Side-chain changes in a minibinder against RecO

The target is the DNA repair protein RecO from Aerococcaceae, or possibly one domain of it. The site is mostly helical, with a short stretch of strand and a loop alongside.

Target sequence: MNERFEGIVLFQRKHREHDALVKIFTEDYGTKMFFVRGLQKPNHRLTSQLIPLTVNHYIGNINEEGLSFLKEANTIEIHRKIQTDYMKQAYSSYVTQLVDAAINDNTPDQALYEMLKKALELMNSDVSYEAITISMEIKLLRYFGFDIHFDRCRICGTTVQPFDFSIKLQGVLCQKHFHEDPFRMHIAPKAMFIASRLDLASLHQINSIQVSQETIQELRRLMDEIYKEFVGINLKSKSYLNILDTLSASMQDIIRKRHKSD

Starting binder, 90 residues: GLPQAQLDVISLLDQAMKHVARLVRIAFLFGPNPPPDKAQEMKDLTNSAIAVADIIINDYEPYKDEDPTIGKFIEKSKKSKREIQDLAAQ

Predicted complex (target, then binder):
């Protein structure tokens, strides 16, 4: 039967000479793989609504398992700033990969769908894509099986800062309990405060995030270690992302210094 | 002169970042064992990023004494080049 549904395009993959497999996170049916005949040919009628990271309305045939099919599509949001900014595109692609990895195919999760949709909306704005990415990494930990509370001590439950993070104890330590892990990460207290705020806030409540580059680097160090030790994501890909952040910071430094010299 | 050299280095850093950003995207979409065409694209992007870094390192050396910021970015480009090479060898 023909179903009407909204979805976010995650990726395309070439299939045979002229066709494609397109993975779409649908609002109502979870992530679905769609076979699209002739998509690799020029001027395919659905090309615009199958661009990764776009939000579209579809009419098609949904199968519970295996390949599904599309008949019609209409654009809801192209995310123009994401599509024209390679940094936003790289970070948005990473966030969508995390979401895709966090759930099983064909499993409905409307709350996660709305969270990803909001994350991409924020990416398509002036909100820091680094902060959005860190917020998503925090929120996705439970989907990977880790119930970590950044707003309170793992040992005693206090919300009184300063905090640090313990890989060994899989959680936050307050100052009274720093001794419980002599090898705690020594994350700057301001970064741990921001992590607690990002943990508590829903993405719908975040319209503007301004965090210093120093704090972003500390949060990046925190989340990279958490994902490395707990989730086991490919560290080579994370290392490329870290290089990208370093180059971006360096370019911004030159731009700022040129403006001060004027 | 120096103002043009600063603009050149910004443009070259932007090119290097574009290549690295595409590497990040491919690595996350396909993981450690990408299809042959994506593996070749990663190889090409790695070589392009290294080539851009080499231009910064070699062609803008004369400006490092005039502008310590350019000197700092030459050193960061050397570090980034080594990191990209190390990742590609794995």
């Amino acid at each position: 039967m023909n179903e009407r549904f909204e979805g976010i395009v995650l990726f395309q993959r070439k299939h045979r000479e002229h066709d494609a497999l397109v993975k779409i996170f649908t609002e109502d049916y979870g992530t679905k793989m769609f076979f699209v005949r002739g998509l690799q040919k020029p001027n395919h009628r659905l090309t615009s609504q199958l661009i990764p990271l776009t939000v579209n309305h579809y009419i098609g045939n949904i199968n519970e398992e295996g390949l599904s099919f599309l008949k019609e599509a209409n654009t809801i949001e192209i995310h123009r700033k994401i599509q024209t900014d390679y940094m936003k595109q790289a970070y948005s692609s990473y966030v969508t990969q995390l979401v895709d990895a966090a759930i099983n195919d064909n499993t409905p999760d409307q709350a996660l769908y709305e969270m990803l949709k909001k994350a991409l909306e924020l990416m398509n704005s002036d909100v820091s894509y680094e902060a959005i990415t860190i917020s998503m990494e925090i929120k996705l930990l439970r989907y990977f099986g880790f119930d970590i509370h950044f707003d309170r001590c793992r040992i005693c439950g206090t919300t009184v800062q300063p905090f640090d993070f313990s890989i060994k104890l899989q959680g936050v330590l307050c100052q009274k309990h720093f001794h419980e892990d002599p090898f705690r990460m020594h994350i700057a207290p301001k970064a741990m405060f921001i992590a607690s705020r990002l943990d508590l806030a829903s993405l719908h409540q975040i319209n503007s995030i301004q965090v210093s580059q120093e704090t972003i680097q500390e949060l990046r160090r925190l989340m990279d270690e958490i994902y490395k030790e707990f989730v086991g994501i490919n560290l080579k890909s994370k290392s490329y992302l870290n290089i990208l952040d370093t180059l971006s910071a360096s370019m911004q430094d030159i731009i700022r210094k040129r403006h001060k010299s004027d | 002169g120096l103002p043009q050299a600063q603009l050149d280095v910004i443009s070259l850093l932007d090119q290097a970042m574009k290549h690295v950003a595409r590497l990040v995207r491919i690595a996350f979409l396909f993981g450690p064992n990408p299809p042959p065409d994506k593996a070749q694209e990663m190889k090409d992007l790695t070589n392009s990023a290294i080539a851009v870094a080499d231009i910064i390192i070699n062609d803008y050396e004369p400006y490092k004494d005039e502008d310590p910021t350019i000197g700092k970015f030459i050193e960061k480009s050397k570090k980034s080049k080594r990191e990209i090479q190390d990742l590609a060898a794995q």

All structures and binding effects described here come from a prediction model, not from bench measurements.

The first trial is F73A, in binder helix 3, and the modelled interface improves greatly. The phenylalanine rests against target S250, whereas alanine only grazes S250 and I254. In helix 1, binder L13, M17 and V20 gain contacts with target L247, M87 and Y240, respectively, so removing the ring may let that helix settle more closely. This becomes the current lead.

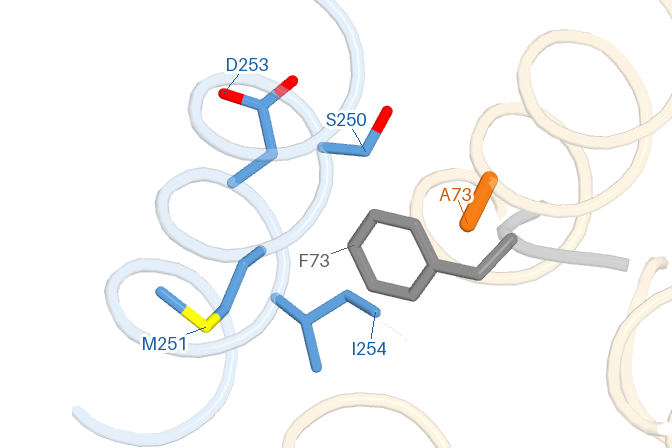
F73A beside target S250, M251, D253 and I254, with the old side chain gray, the new one orange and target residues blue. Throughout, dashed lines are the polar contacts of just the one model drawn; the discussion ignores those that don't recur across predictions.

Next, F30Y + K76M leaves computed binding about level. Binder residue 30 skims target Q12 with either ring, and tyrosine also brushes R13. Methionine meets target T246 just as lysine does, which suggests that this contact needs no charge. Neither change is kept.

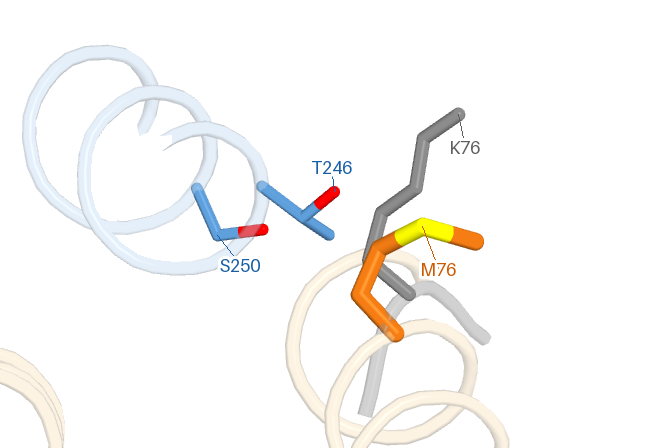
K76M with target T246 and S250.

V9Y + M17F, both in helix 1, underperforms badly in silico and is dropped. Binder residue 9 stays on target I254, and F17 keeps most of the methionine's neighbors, trading target S248 for Y86. Despite some new contacts elsewhere, binder I10 loses target M251 and I255, and binder Q6 loses I254. The added bulk may lift this end of the helix, though either change could be responsible.

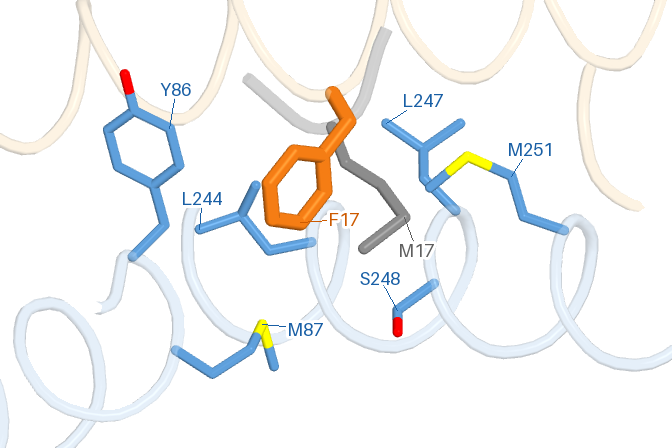
M17F among target Y86, M87, L244, L247, S248 and M251.

With A21L + L87H, the design is less likely to bind, by the model. Binder residue 21 keeps target Y86 and L244. Binder L87 lies against target K236, S239 and Y240, with a backbone hydrogen bond to K236, while histidine retains only S239, to which it hydrogen-bonds. One polar contact may be poor compensation for that packing, but crowding at 21 could also contribute. The current lead stands.

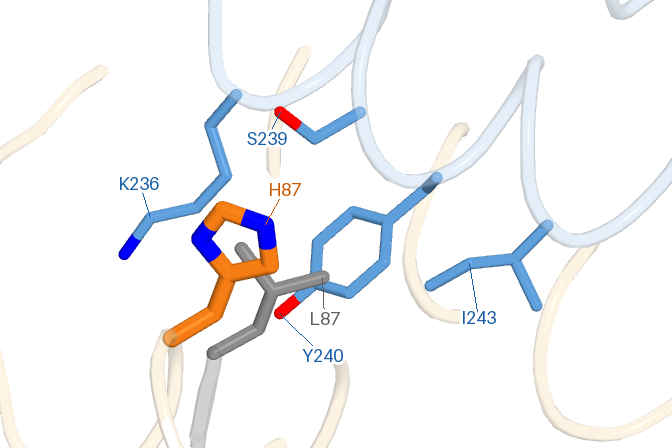
L87H near target K236, S239, Y240 and I243.

F28D is predicted to be harmless, but no real help. The ring, late in helix 1, touches target L10, S93, T96 and Q97. Aspartate instead hydrogen-bonds to target S93, S237 and the Y94 backbone. This fairly polar patch apparently accepts hydrogen bonds in place of aromatic packing. The change is not carried forward.

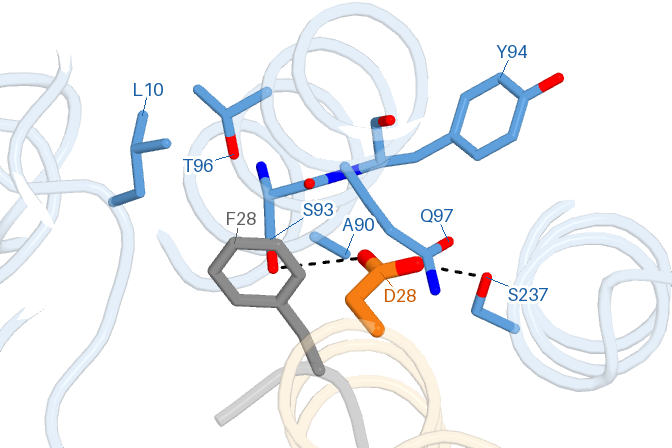
F28D with target residues including S93, Y94, Q97 and S237.

P68Q, in helix 3, makes no appreciable difference to the prediction and is set aside. Both side chains hardly reach target K257, so there is probably little to gain or lose.

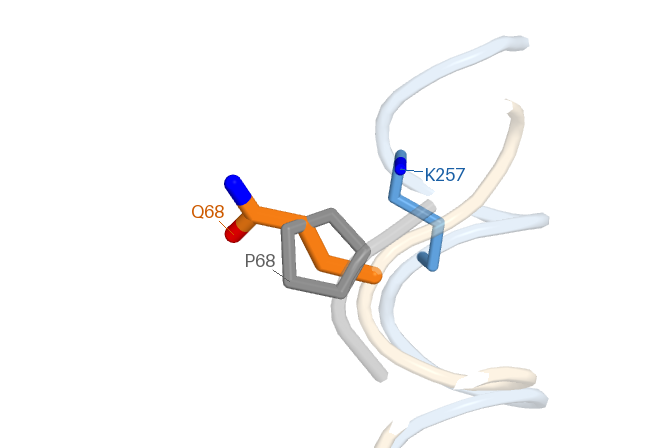
P68Q beside target K257.

After K18M, computed binding holds steady, and the lysine stays. Either residue leans on target Y86, presumably through the nonpolar stretch that the two side chains share.

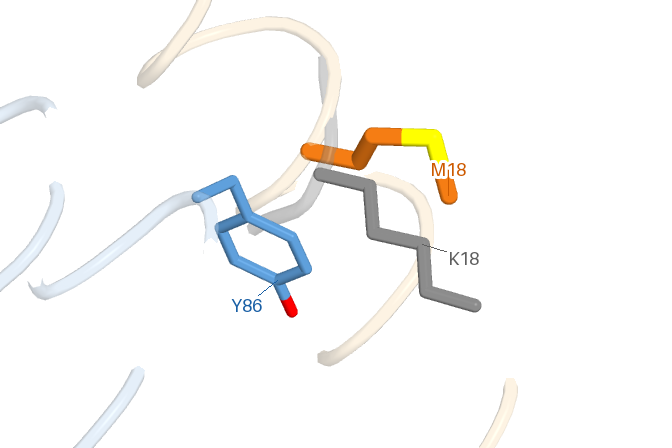
K18M next to target Y86.

V24Q + A53L outperforms the current lead in silico. Glutamine keeps the valine's contacts with target A90, Y240 and L241, adds S237 and hydrogen-bonds to the A90 backbone. In binder helix 2, A53 has no consistent target contact, but leucine reaches the hydrophobic target L247. Binder M42 also picks up target Y240. The two contributions cannot be separated, and both changes are carried forward.

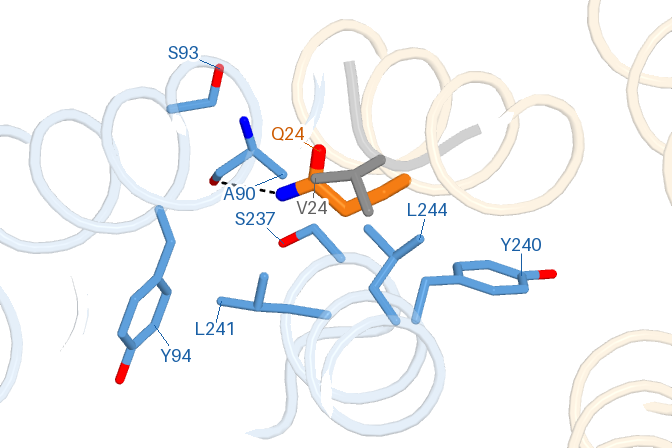
V24Q with target residues including A90, S237, Y240 and L241.

The next trial is Q24V + F28A, and computed binding goes up sharply. Restoring valine gives up the hydrogen bond but keeps all four target neighbors, and alanine touches target S93 and Q97 as the phenylalanine does. Binder L53 loses target L247. These contacts do not explain the gain. A smaller residue at 28 may seat more easily, or valine may cost less to bury than glutamine. This is now the current lead.

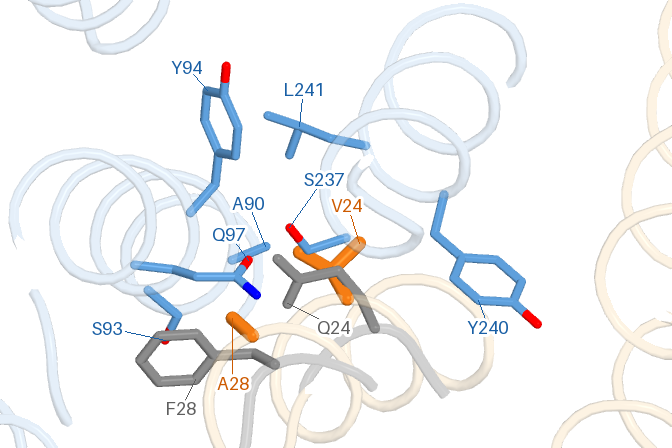
Q24V + F28A with target residues including A90, S93, Q97, Y240 and L241.

The modelled interface deteriorates with L7Q + L23P, and neither is kept. Binder residue 7 swaps packing against target R258 for a hydrogen bond to it, while binder residue 23 still meets target Y240. Proline is the likelier cause, since it lacks the backbone NH needed within a helix, but it is not tried alone.

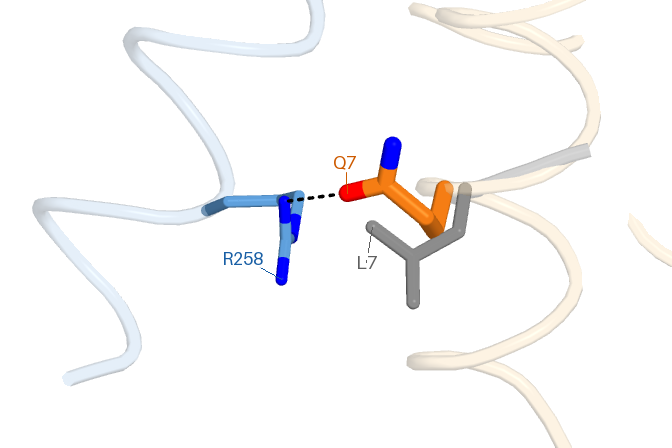
L7Q beside target R258.

L13F is predicted to be neutral. Leucine already covers target L247, S250 and M251, and the ring extends that to I254. There seems to be room for a larger hydrophobic residue but no reward for it, so leucine stays.

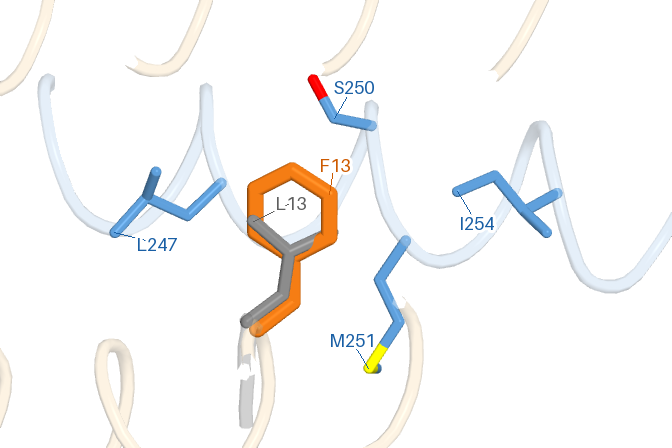
L13F among target L247, S250, M251 and I254.

For A21W + I84V, computed binding goes down, and the pair is discarded. Tryptophan keeps the alanine's contacts with target Y86 and L244 and adds Q89, while the shortened binder residue 84 remains on target I243. Both trials that enlarge binder A21 lose ground, hinting at limited space, although each includes a second change.

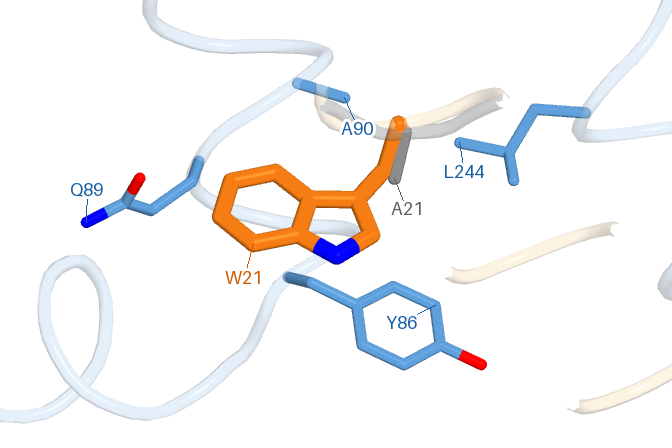
A21W near target Y86, Q89, A90 and L244.

I10Y performs much like the current lead in silico and is not adopted. Isoleucine spans target M251, I254 and I255. Tyrosine loses I254, as does binder Q6, but its broad ring may compensate on the other two.

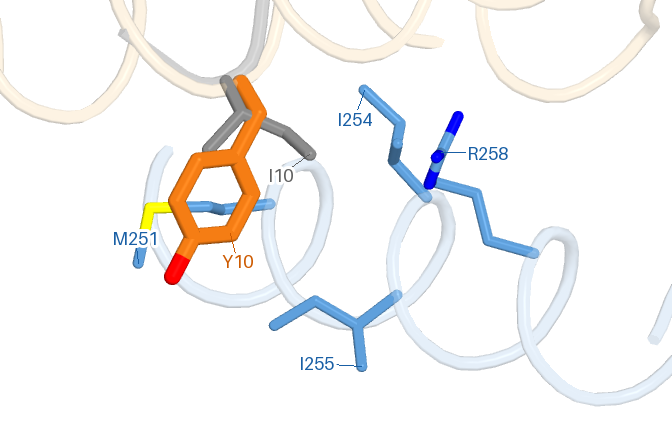
I10Y with target M251, I254, I255 and R258.

D37Y, in helix 2, leaves the design about as likely to bind, by the model. A salt bridge to target K14 gives way to packing against the same lysine, and binder L53 regains target L247. The trade looks even, and aspartate is retained.

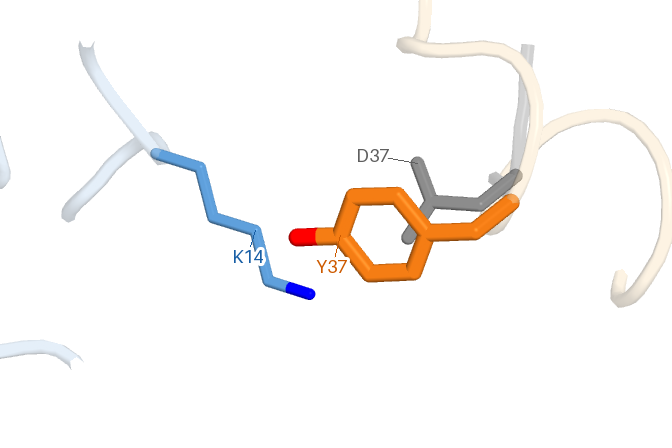
D37Y beside target K14.

L29Q + I55K has little effect on computed binding and is not kept. Binder L29 touches target F11 and P52 and makes a backbone hydrogen bond to R13, whereas glutamine holds only F11. Binder residue 55 has no lasting target contact in either form. The lost interactions therefore appear to be minor.

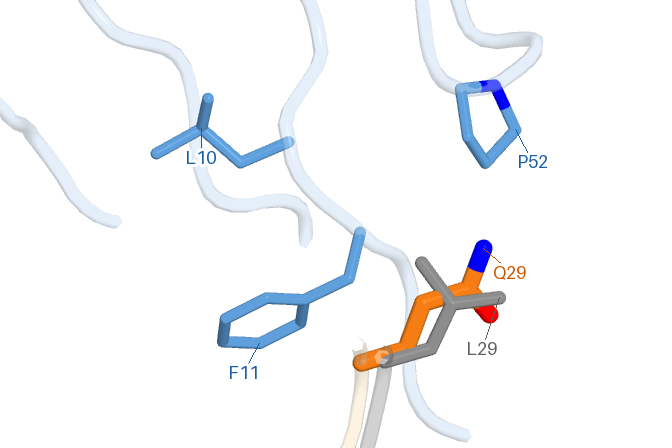
L29Q near target L10, F11 and P52.

The best design overall is the starting binder with F28A + A53L + F73A, position 24 having returned to valine. It far outperforms the start in silico, and its interface is predicted with confidence.

Final sequence: GLPQAQLDVISLLDQAMKHVARLVRIAALFGPNPPPDKAQEMKDLTNSAIAVLDIIINDYEPYKDEDPTIGKAIEKSKKSKREIQDLAAQ

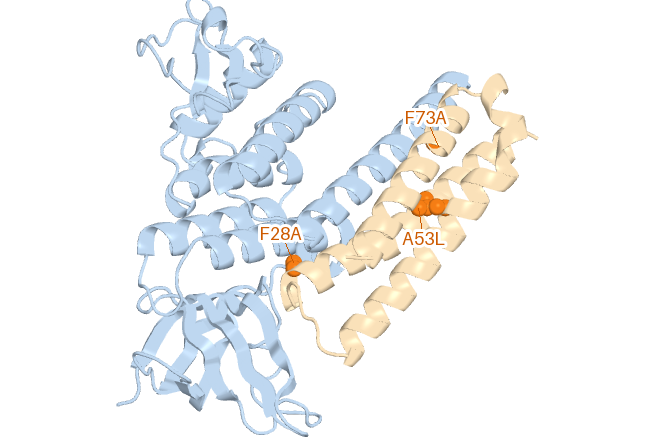
The final complex, with the target pale blue, the binder pale orange and side chains that differ from the start as orange spheres.

The predictions favor a largely hydrophobic face on binder helix 1. Binder V9, I10, L13, M17, V20, A21, L23 and V24 follow the target's helical surface from Y240 to I255, with M17 and A21 also reaching target Y86. From helix 3, binder I84 covers target I243, and binder L87 covers K236, S239 and Y240. Polar contacts surround this core: binder D14 hydrogen-bonds to target Y86, while binder D37 and K72 form salt bridges with target K14 and D253, the first of which is replaceable.

The best-supported predicted preference is for alanine over phenylalanine at binder position 73. Alanine at 28 is favored together with valine at 24, and leucine at 53 also has support only as part of a pair. Aromatics are tolerated at 10 and 13, and the changes tried at 18, 29, 30, 55, 68 and 76 matter little. On the evidence of paired changes, the predictions argue against placing aromatics at both 9 and 17, adding bulk at 21, trading the leucine at 87 for histidine, and putting proline in the body of helix 1.